The target is an HTH arsR-type domain-containing protein from Candidatus Uhrbacteria bacterium RIFCSPLOWO2_01_FULL_47_24.

Target sequence: MKELTKCLKALANERRLRILQELAKHEPLPINRVAKRIGLSLKSTSKHIQKLVECDFICRKQSSLWIWCTLNRQHPILQSLLKHFKK

Starting minibinder: SEEELEKMLEEFEKLAESIKKKLQKLVAKVEKGDEEAAKEFEKVSDIFFKGFIELMNKFKEEKDQDKIFSVFMRLLKDMPPYLEKYEEIEDQ

Folding the sequences together gives this model.
């Protein structure tokens, strides 16, 4: 209950919703490209992405010089959110 | 049933409005470092999220869940920006 509530609270932030929208359209994206697309610093973007990773909304993969971000499209809450974005 | 879902969503919307007003009053106290207000803020905000979870657990049909989620997102977006402000305070 508390862990699920914490992850629902992650959706109560417009910057994190924007990150999810950008990945839905353009994944995979390196983290610096995500920062550029949403107009935030790399540090601020990384903090938001970490919260989304902790809730399994986003998968991070380090490949040499780049950290790549993708959506965990198997996540039931994310599936509902993606349907909501299309409306 | 559709009638039951509509009634419970109406109740959820009224609950969300009450919660919004209470969170608005609490965030100012939390900014001042009021630890009791911070505990109350968490309890009150949890009621909103638990209400959503209870609806999703009760109505398992995909179309019902889509409707519940849509209402939840609308209410979350209309919830005072105090949820974001509270997060900023807790991150400091």
């Amino acid at each position: 209950m508390k862990e699920l509530t914490k992850c629902l609270k992650a959706l109560a932030n417009e910057r994190r919703l924007r990150i999810l929208q950008e990945l839905a359209k353009h994944e995979p994206l390196p983290i610096n490209r995500v920062a550029k697309r949403i107009g935030l610093s790399l540090k601020s973007t990384s903090k938001h992405i970490q919260k989304l990773v902790e809730c399994d909304f986003i998968c991070r993969k380090q490949s040499s010089l780049w950290i790549w971000c993708t959506l965990n499209r198997q996540h039931p809450i994310l599936q509902s959110l993606l349907k909501h974005f299309k409306k | 049933s559709e009638e039951e879902l509509e009634k419970m969503l109406e109740e959820f919307e009224k609950l969300a409005e009450s919660i919004k007003k209470k969170l608005q009053k609490l965030v100012a106290k939390v900014e001042k470092g009021d630890e009791e207000a911070a505990k109350e803020f968490e309890k009150v905000s949890d009621i909103f999220f638990k209400g959503f979870i209870e609806l999703m657990n009760k109505f398992k049909e995909e179309k019902d869940q889509d409707k519940i989620f849509s209402v939840f997102m609308r209410l979350l977006k209309d919830m005072p920006p105090y949820l974001e402000k509270y997060e900023e305070i807790e991150d400091q």

All structures and binding outcomes here are computed predictions, not assay results.

Modelling the binder swaps Phe52 to Leu and Asp66 to Gln suggested poorer binding than the start, which remained the working design. Leu52 still lay against the target's Leu8, but neutral Gln66 gave up the salt bridge to its Lys83, one possible cost.

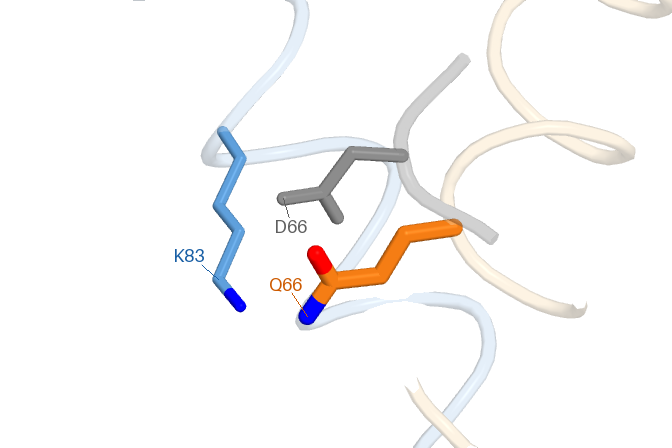
Asp66 to Gln near target Lys83, with the old side chain gray, the new one orange and target residues blue. Here and below, any dashes link polar atoms that lie close in one sampled model; the text goes by what most predictions agree on, which may be fewer bonds.

The variant with Phe52 to Leu and Glu87 to Tyr probably bound worse, by prediction. Leu52 again reached target Leu8. Tyr87 traded salt bridges with the target's Arg16 and Lys51 for packing and a hydrogen bond at Lys9, perhaps a poor exchange, though the Leu52 shared with the previous variant could also have contributed.

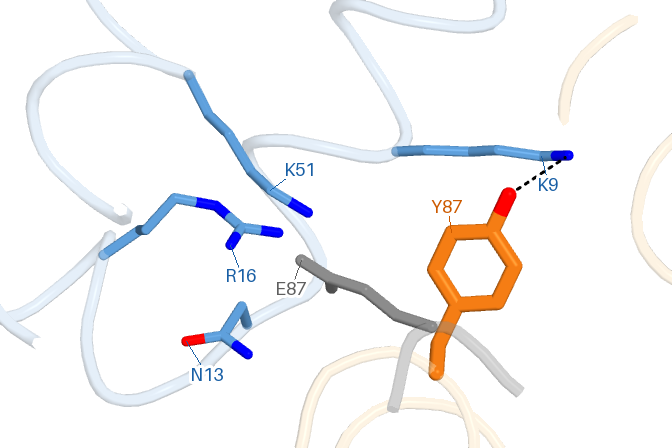
Glu87 to Tyr, with target Lys9, Asn13, Arg16 and Lys51.

With Phe49 to Arg and Phe72 to Leu engineered in, the binder was predicted to be a far looser partner. It could not be placed reliably. Both rings had covered target Leu8, and Phe49 also Thr5 and Lys9, so arginine would have brought a positive charge to a greasy patch beside a lysine.

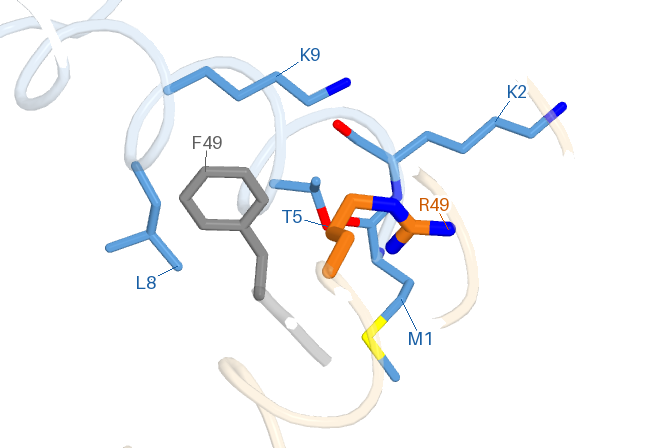
Phe49 to Arg, laid onto the earlier pose, with target Thr5, Leu8 and Lys9.

Tried Ile53 to Met with Leu76 to Phe; binding dropped sharply, per model. No dependable binding arrangement emerged. Ile53 had nestled against the target's Met1, Leu4 and Leu8, and Leu76 against its Leu11 and Ala12. Both replacements were hydrophobic, so shape may have been the problem.

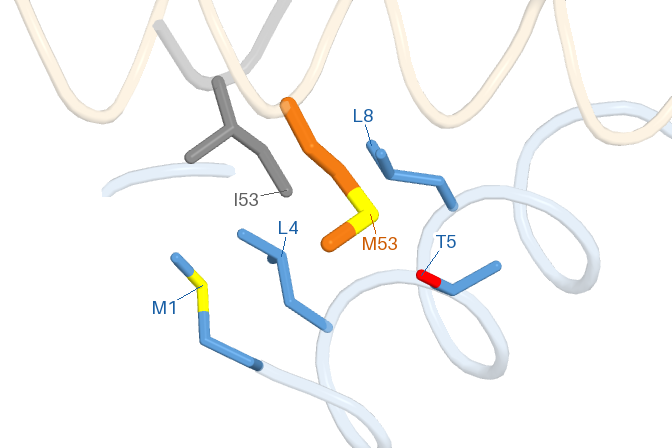
Ile53 to Met, with target Met1, Leu4, Thr5 and Leu8.

Once Phe49 to Tyr and Lys77 to Leu were made, predicted recognition of the target deteriorated. Tyr49 kept the old ring's partners, and Leu77 only grazed target Leu17. Further along the binder, Glu84 lost its hydrogen bond to the backbone of target Glu14 and Asp91 its salt bridge to Lys51, which may explain the decline.

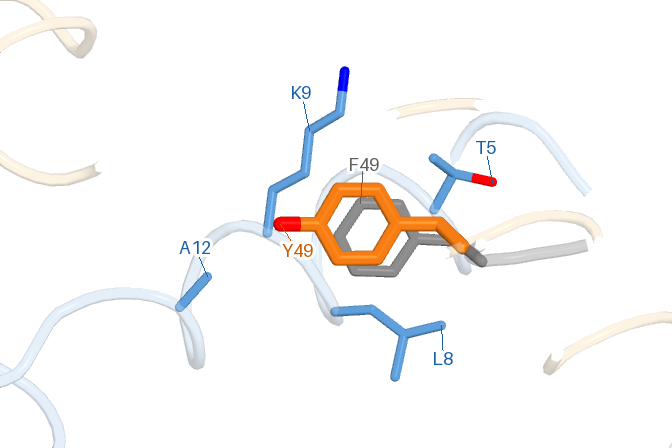
Phe49 to Tyr, with target Thr5, Leu8, Lys9 and Ala12.

With Ser45 to Phe and Phe69 to Tyr in place, the binder plausibly bound far worse, according to the model. Its position on the target became uncertain. Ser45 had only brushed the target's Lys9, while Phe69 had rested on its Ser80, Leu81 and His84. Added bulk at either site might have crowded the interface.

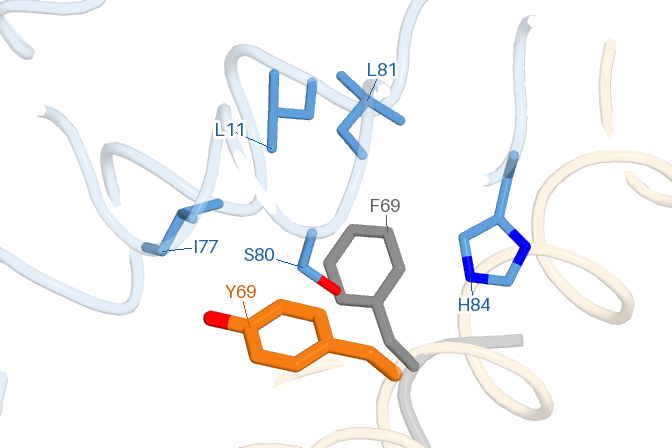
Phe69 to Tyr, with target Ser80, Leu81 and His84.

Modelling Phe52 to Val with Phe69 to Tyr suggested poorer binding. Small Val52 no longer reached target Leu8. Tyr69 kept the ring's packing and added a backbone hydrogen bond with target Ser80, but binder Met73 lost the target's Leu81 and His84. Since tyrosine could be seated here, it probably did not explain the previous collapse alone.

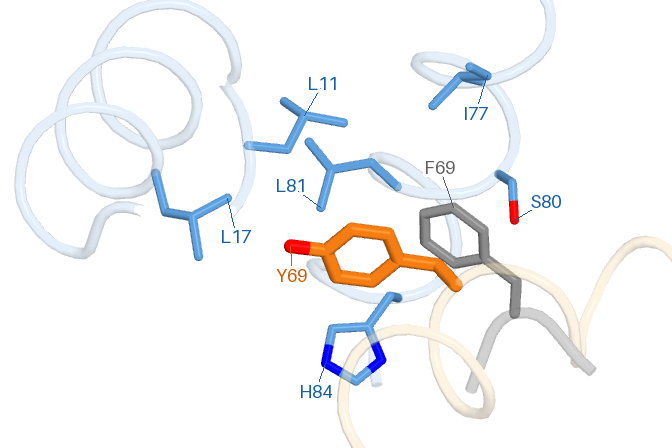
Phe69 to Tyr, with target Ile77, Ser80, Leu81 and His84.

The Met73 to Leu and Glu84 to Gln variant was predicted to bind worse. Leu73 preserved packing on the target's Leu81 and His84. Gln84 stayed against target Asn13 but lost the hydrogen bond to the Glu14 backbone, possibly because an amide accepts such bonds less strongly than a carboxylate.

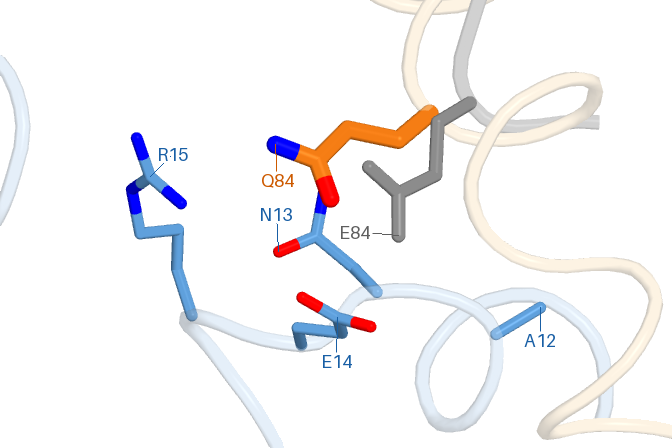
Glu84 to Gln, with target Asn13, Glu14 and Arg15.

Engineering in Phe49 to Gln and Leu76 to Met made a much looser partner, as computed. The model could not settle on a placement. Glutamine removed the aromatic cover over target Leu8, and methionine put a more flexible chain where leucine had met Leu11 and Ala12; either could have mattered.

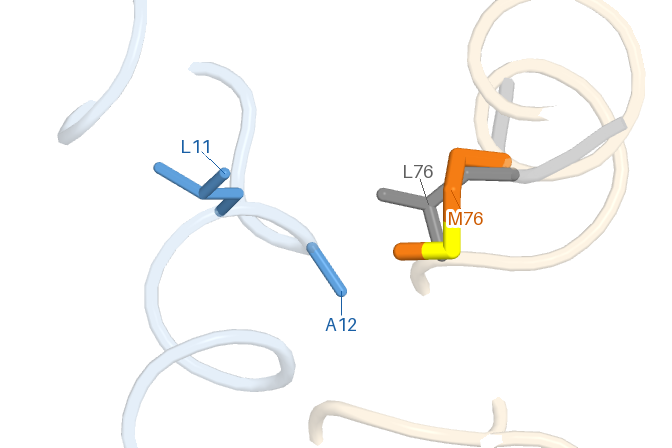
Leu76 to Met, laid onto the earlier pose, with target Leu11 and Ala12.

Tried Glu62 to Pro with Lys77 to Tyr; binding held about steady, per model. Pro62 abandoned a salt bridge to target Lys83. Where Lys77 had made no lasting contact, tyrosine hydrogen-bonded to the backbone of the target's Leu11 and Asn13 and leaned on Ala12 and Leu17. Gain and loss may have cancelled, and the start remained the working design.

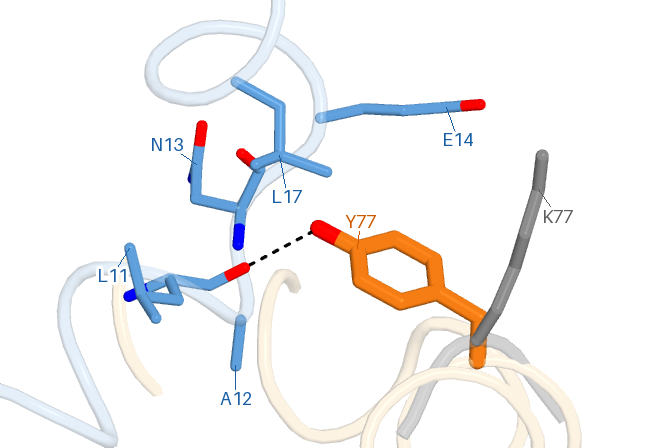
Lys77 to Tyr, with target Leu11, Ala12, Asn13 and Leu17.

When Met73 to Val and Asp91 to Asn were made, computed recognition declined. The shorter Val73 scarcely reached the target's Leu81 and His84, and uncharged Asn91 lost the salt bridge to its Lys51. Reach and charge were removed together, so their costs could not be separated.

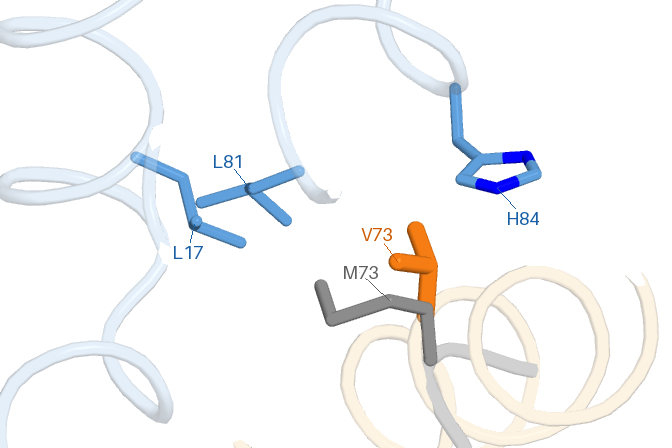
Met73 to Val, with target Leu17, Leu81 and His84.

With Asp46 to Thr and Phe69 to Trp in place, the binder was expected to bind worse. Thr46 touched target Thr5 but had only a hydrogen bond to Lys9 in place of a salt bridge. Trp69 gained target Ile77 and lost His84. Binder Phe72 also left target Leu8 and Leu76 left Leu11, as though the larger ring had disturbed nearby packing.

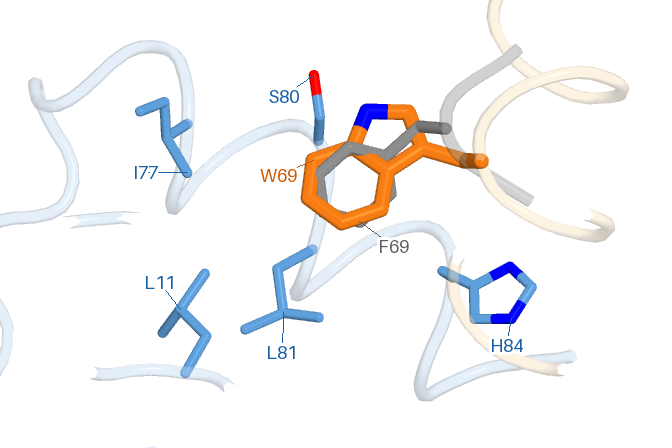
Phe69 to Trp, with target Ile77, Ser80, Leu81 and His84.

Modelling Phe69 to Ala with Glu88 to Lys suggested weaker binding. Binder position 88 made no steady contact either way. Ala69 retained the target's Ser80 and Leu81, but the binder shifted, its Asp66 and Ser70 meeting His84 while its Phe72 left Leu8. The missing ring had probably helped set the binder's position.

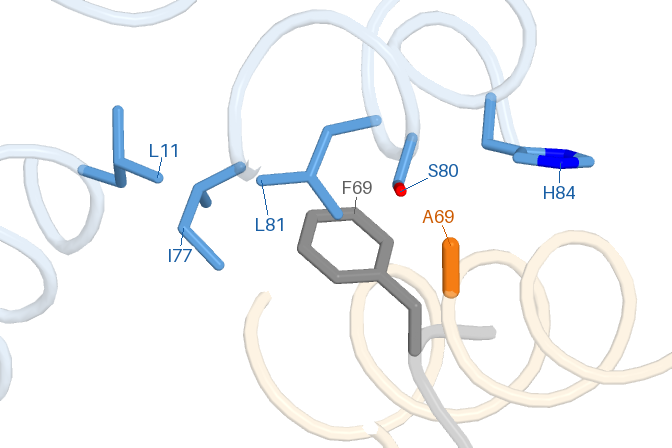
Phe69 to Ala, with target Ser80, Leu81 and His84.

The Glu35 to Lys and Leu83 to Phe variant bound better, by prediction, and became the working design. Binder position 35 stayed off the interface, while Phe83 sat on target Ala12 as leucine had. Binder Ser45 gained a hydrogen bond to target Lys9, and Lys50 packed against Thr5. A broad ring may have covered the small alanine better, though neither swap was tested alone.

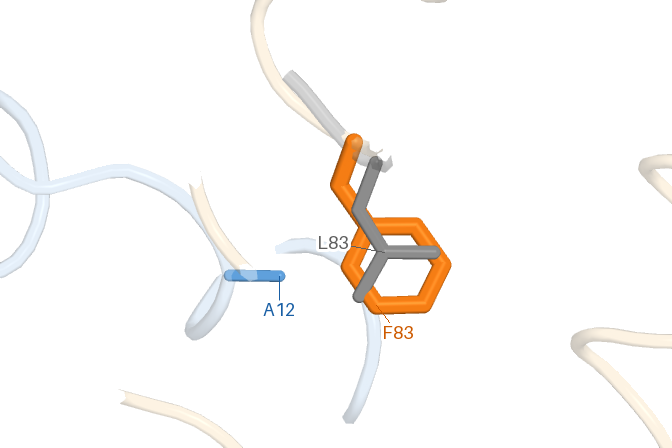
Leu83 to Phe, with target Ala12.

With Phe49 to Leu and Ile53 to Tyr engineered into this working design, the binder was predicted to be a far looser partner. Leu49 kept the same target neighbours with a smaller surface. Tyr53 held target Leu4 and reached Met1 but lost Leu8. Thinner cover over Leu8 was a plausible cause, though the contacts changed little for so large a drop.

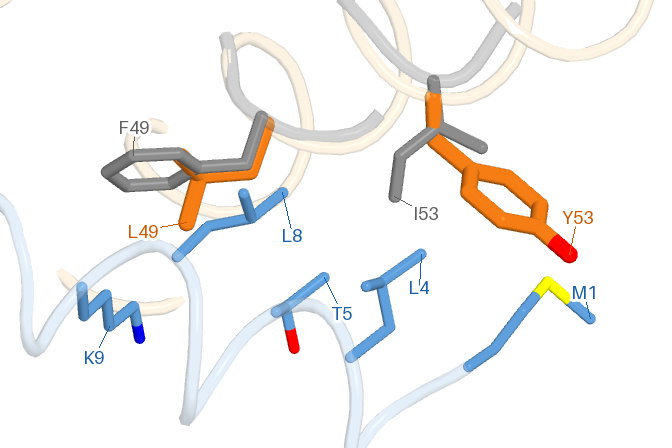
Phe49 to Leu and Ile53 to Tyr, with target Met1, Leu4, Thr5, Leu8 and Lys9.

Tried Asp64 to Ala with Pro80 to Ile; binding rose greatly, per model, and both swaps entered the working design. Binder position 64 had no lasting target contact before or after. Pro80 had only skimmed target Ala12, whereas Ile80 lay across Ala12, Asn13 and Glu14. Isoleucine probably filled space against this loop and the next helix's start, and removing proline may have steadied the binder's third helix, though Ala64 could have contributed too.

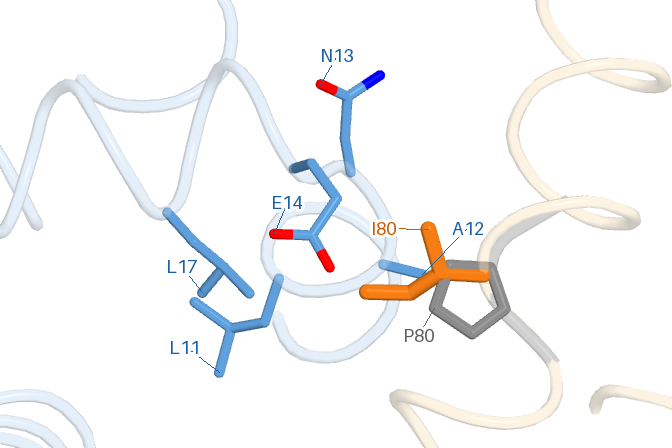
Pro80 to Ile, with target Ala12, Asn13 and Glu14.

After Leu76 to Ala and Phe83 to Arg were made, predicted recognition worsened. Ala76 lost target Leu11 and hardly reached Ala12, while Arg83 left Ala12 for the like-charged Lys9. Both changes stripped nonpolar cover from around target Ala12, the likely cost.

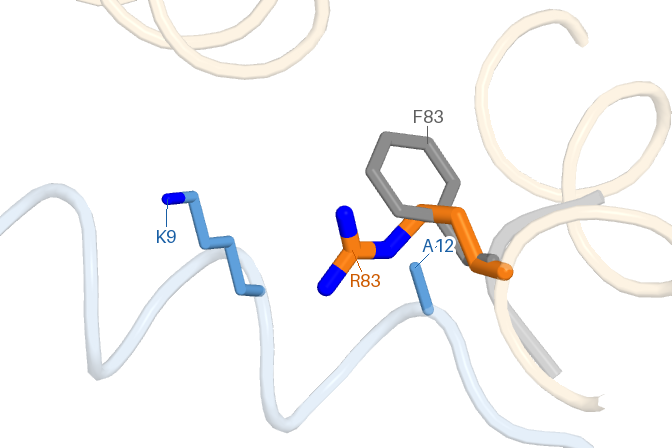
Phe83 to Arg, with target Lys9 and Ala12.

With Ile80 to Val and Glu84 to Asp in place, the binder plausibly bound worse, as modelled. Both shorter side chains kept their partners, and Asp84 even added a hydrogen bond to target Asn13. The contacts did not explain the decline.

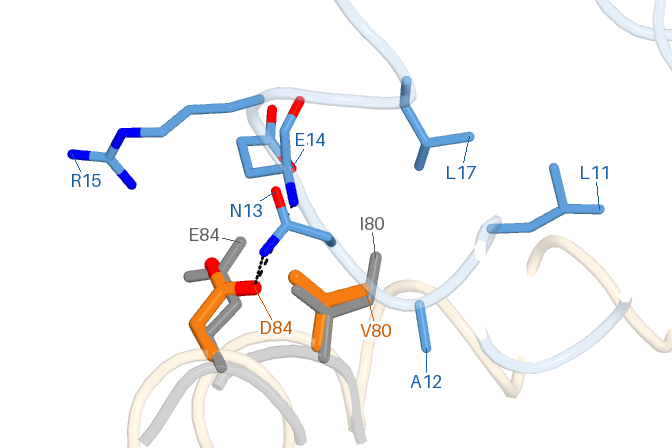
Ile80 to Val and Glu84 to Asp, with target Ala12, Asn13 and Glu14.

Modelling Leu76 to Tyr with Glu87 to Asp suggested far poorer binding. Tyr76 kept the target's Leu11 and Ala12 and hydrogen-bonded to the backbone of Leu8 and Ala12, but may have been too bulky there. The shorter Asp87 held its salt bridge to target Arg16 and lost the one to Lys51.

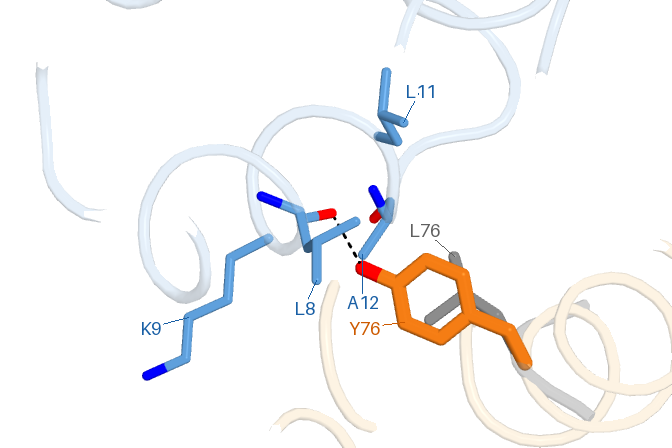
Leu76 to Tyr, with target Leu8, Leu11 and Ala12.

The best design carried Glu35 to Lys, Asp64 to Ala, Pro80 to Ile and Leu83 to Phe. It was predicted to bind far better than the start, with a confidently modelled interface.

Final sequence: SEEELEKMLEEFEKLAESIKKKLQKLVAKVEKGDKEAAKEFEKVSDIFFKGFIELMNKFKEEKAQDKIFSVFMRLLKDMIPYFEKYEEIEDQ

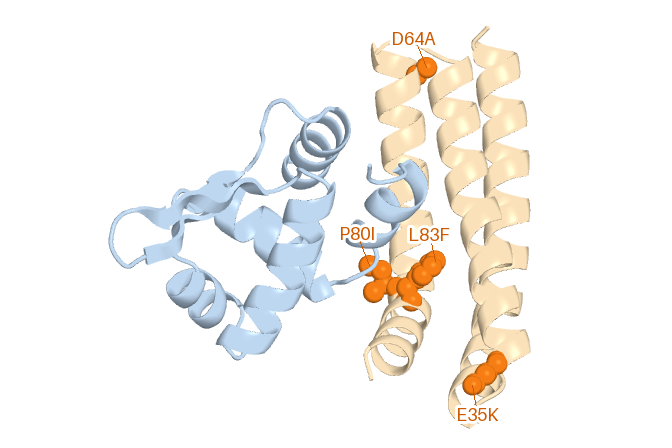
The final complex, with the target pale blue, the binder pale orange and side chains that differ from the start as orange spheres.

The predictions favored a closely fitted hydrophobic face on the binder's second and third helices. Phe49, Phe52, Ile53 and Phe72 enclosed the target's Leu8, while Phe69 and Met73 covered its Leu81 and His84. Leu76, Ile80 and Phe83 gathered around target Ala12, and both improved variants put a larger nonpolar side chain there, at 80 or 83.

Around that face, the predictions favored acidic binder residues: Glu42 and Asp46 for target Lys9, Glu62 and Asp66 for Lys83, Glu87 for Arg16 and Lys51, Asp91 for Lys51, and Glu84 for the Glu14 backbone. Of those tested, only Glu62 was replaced without a net predicted loss, alongside a new Tyr77. Because swaps came in pairs, blame remained tentative, but the predictions argued against replacing Phe49, Ile53, Phe69 or Leu76 even with similar residues, shrinking the other hydrophobic contacts, and shortening or neutralizing the remaining acids.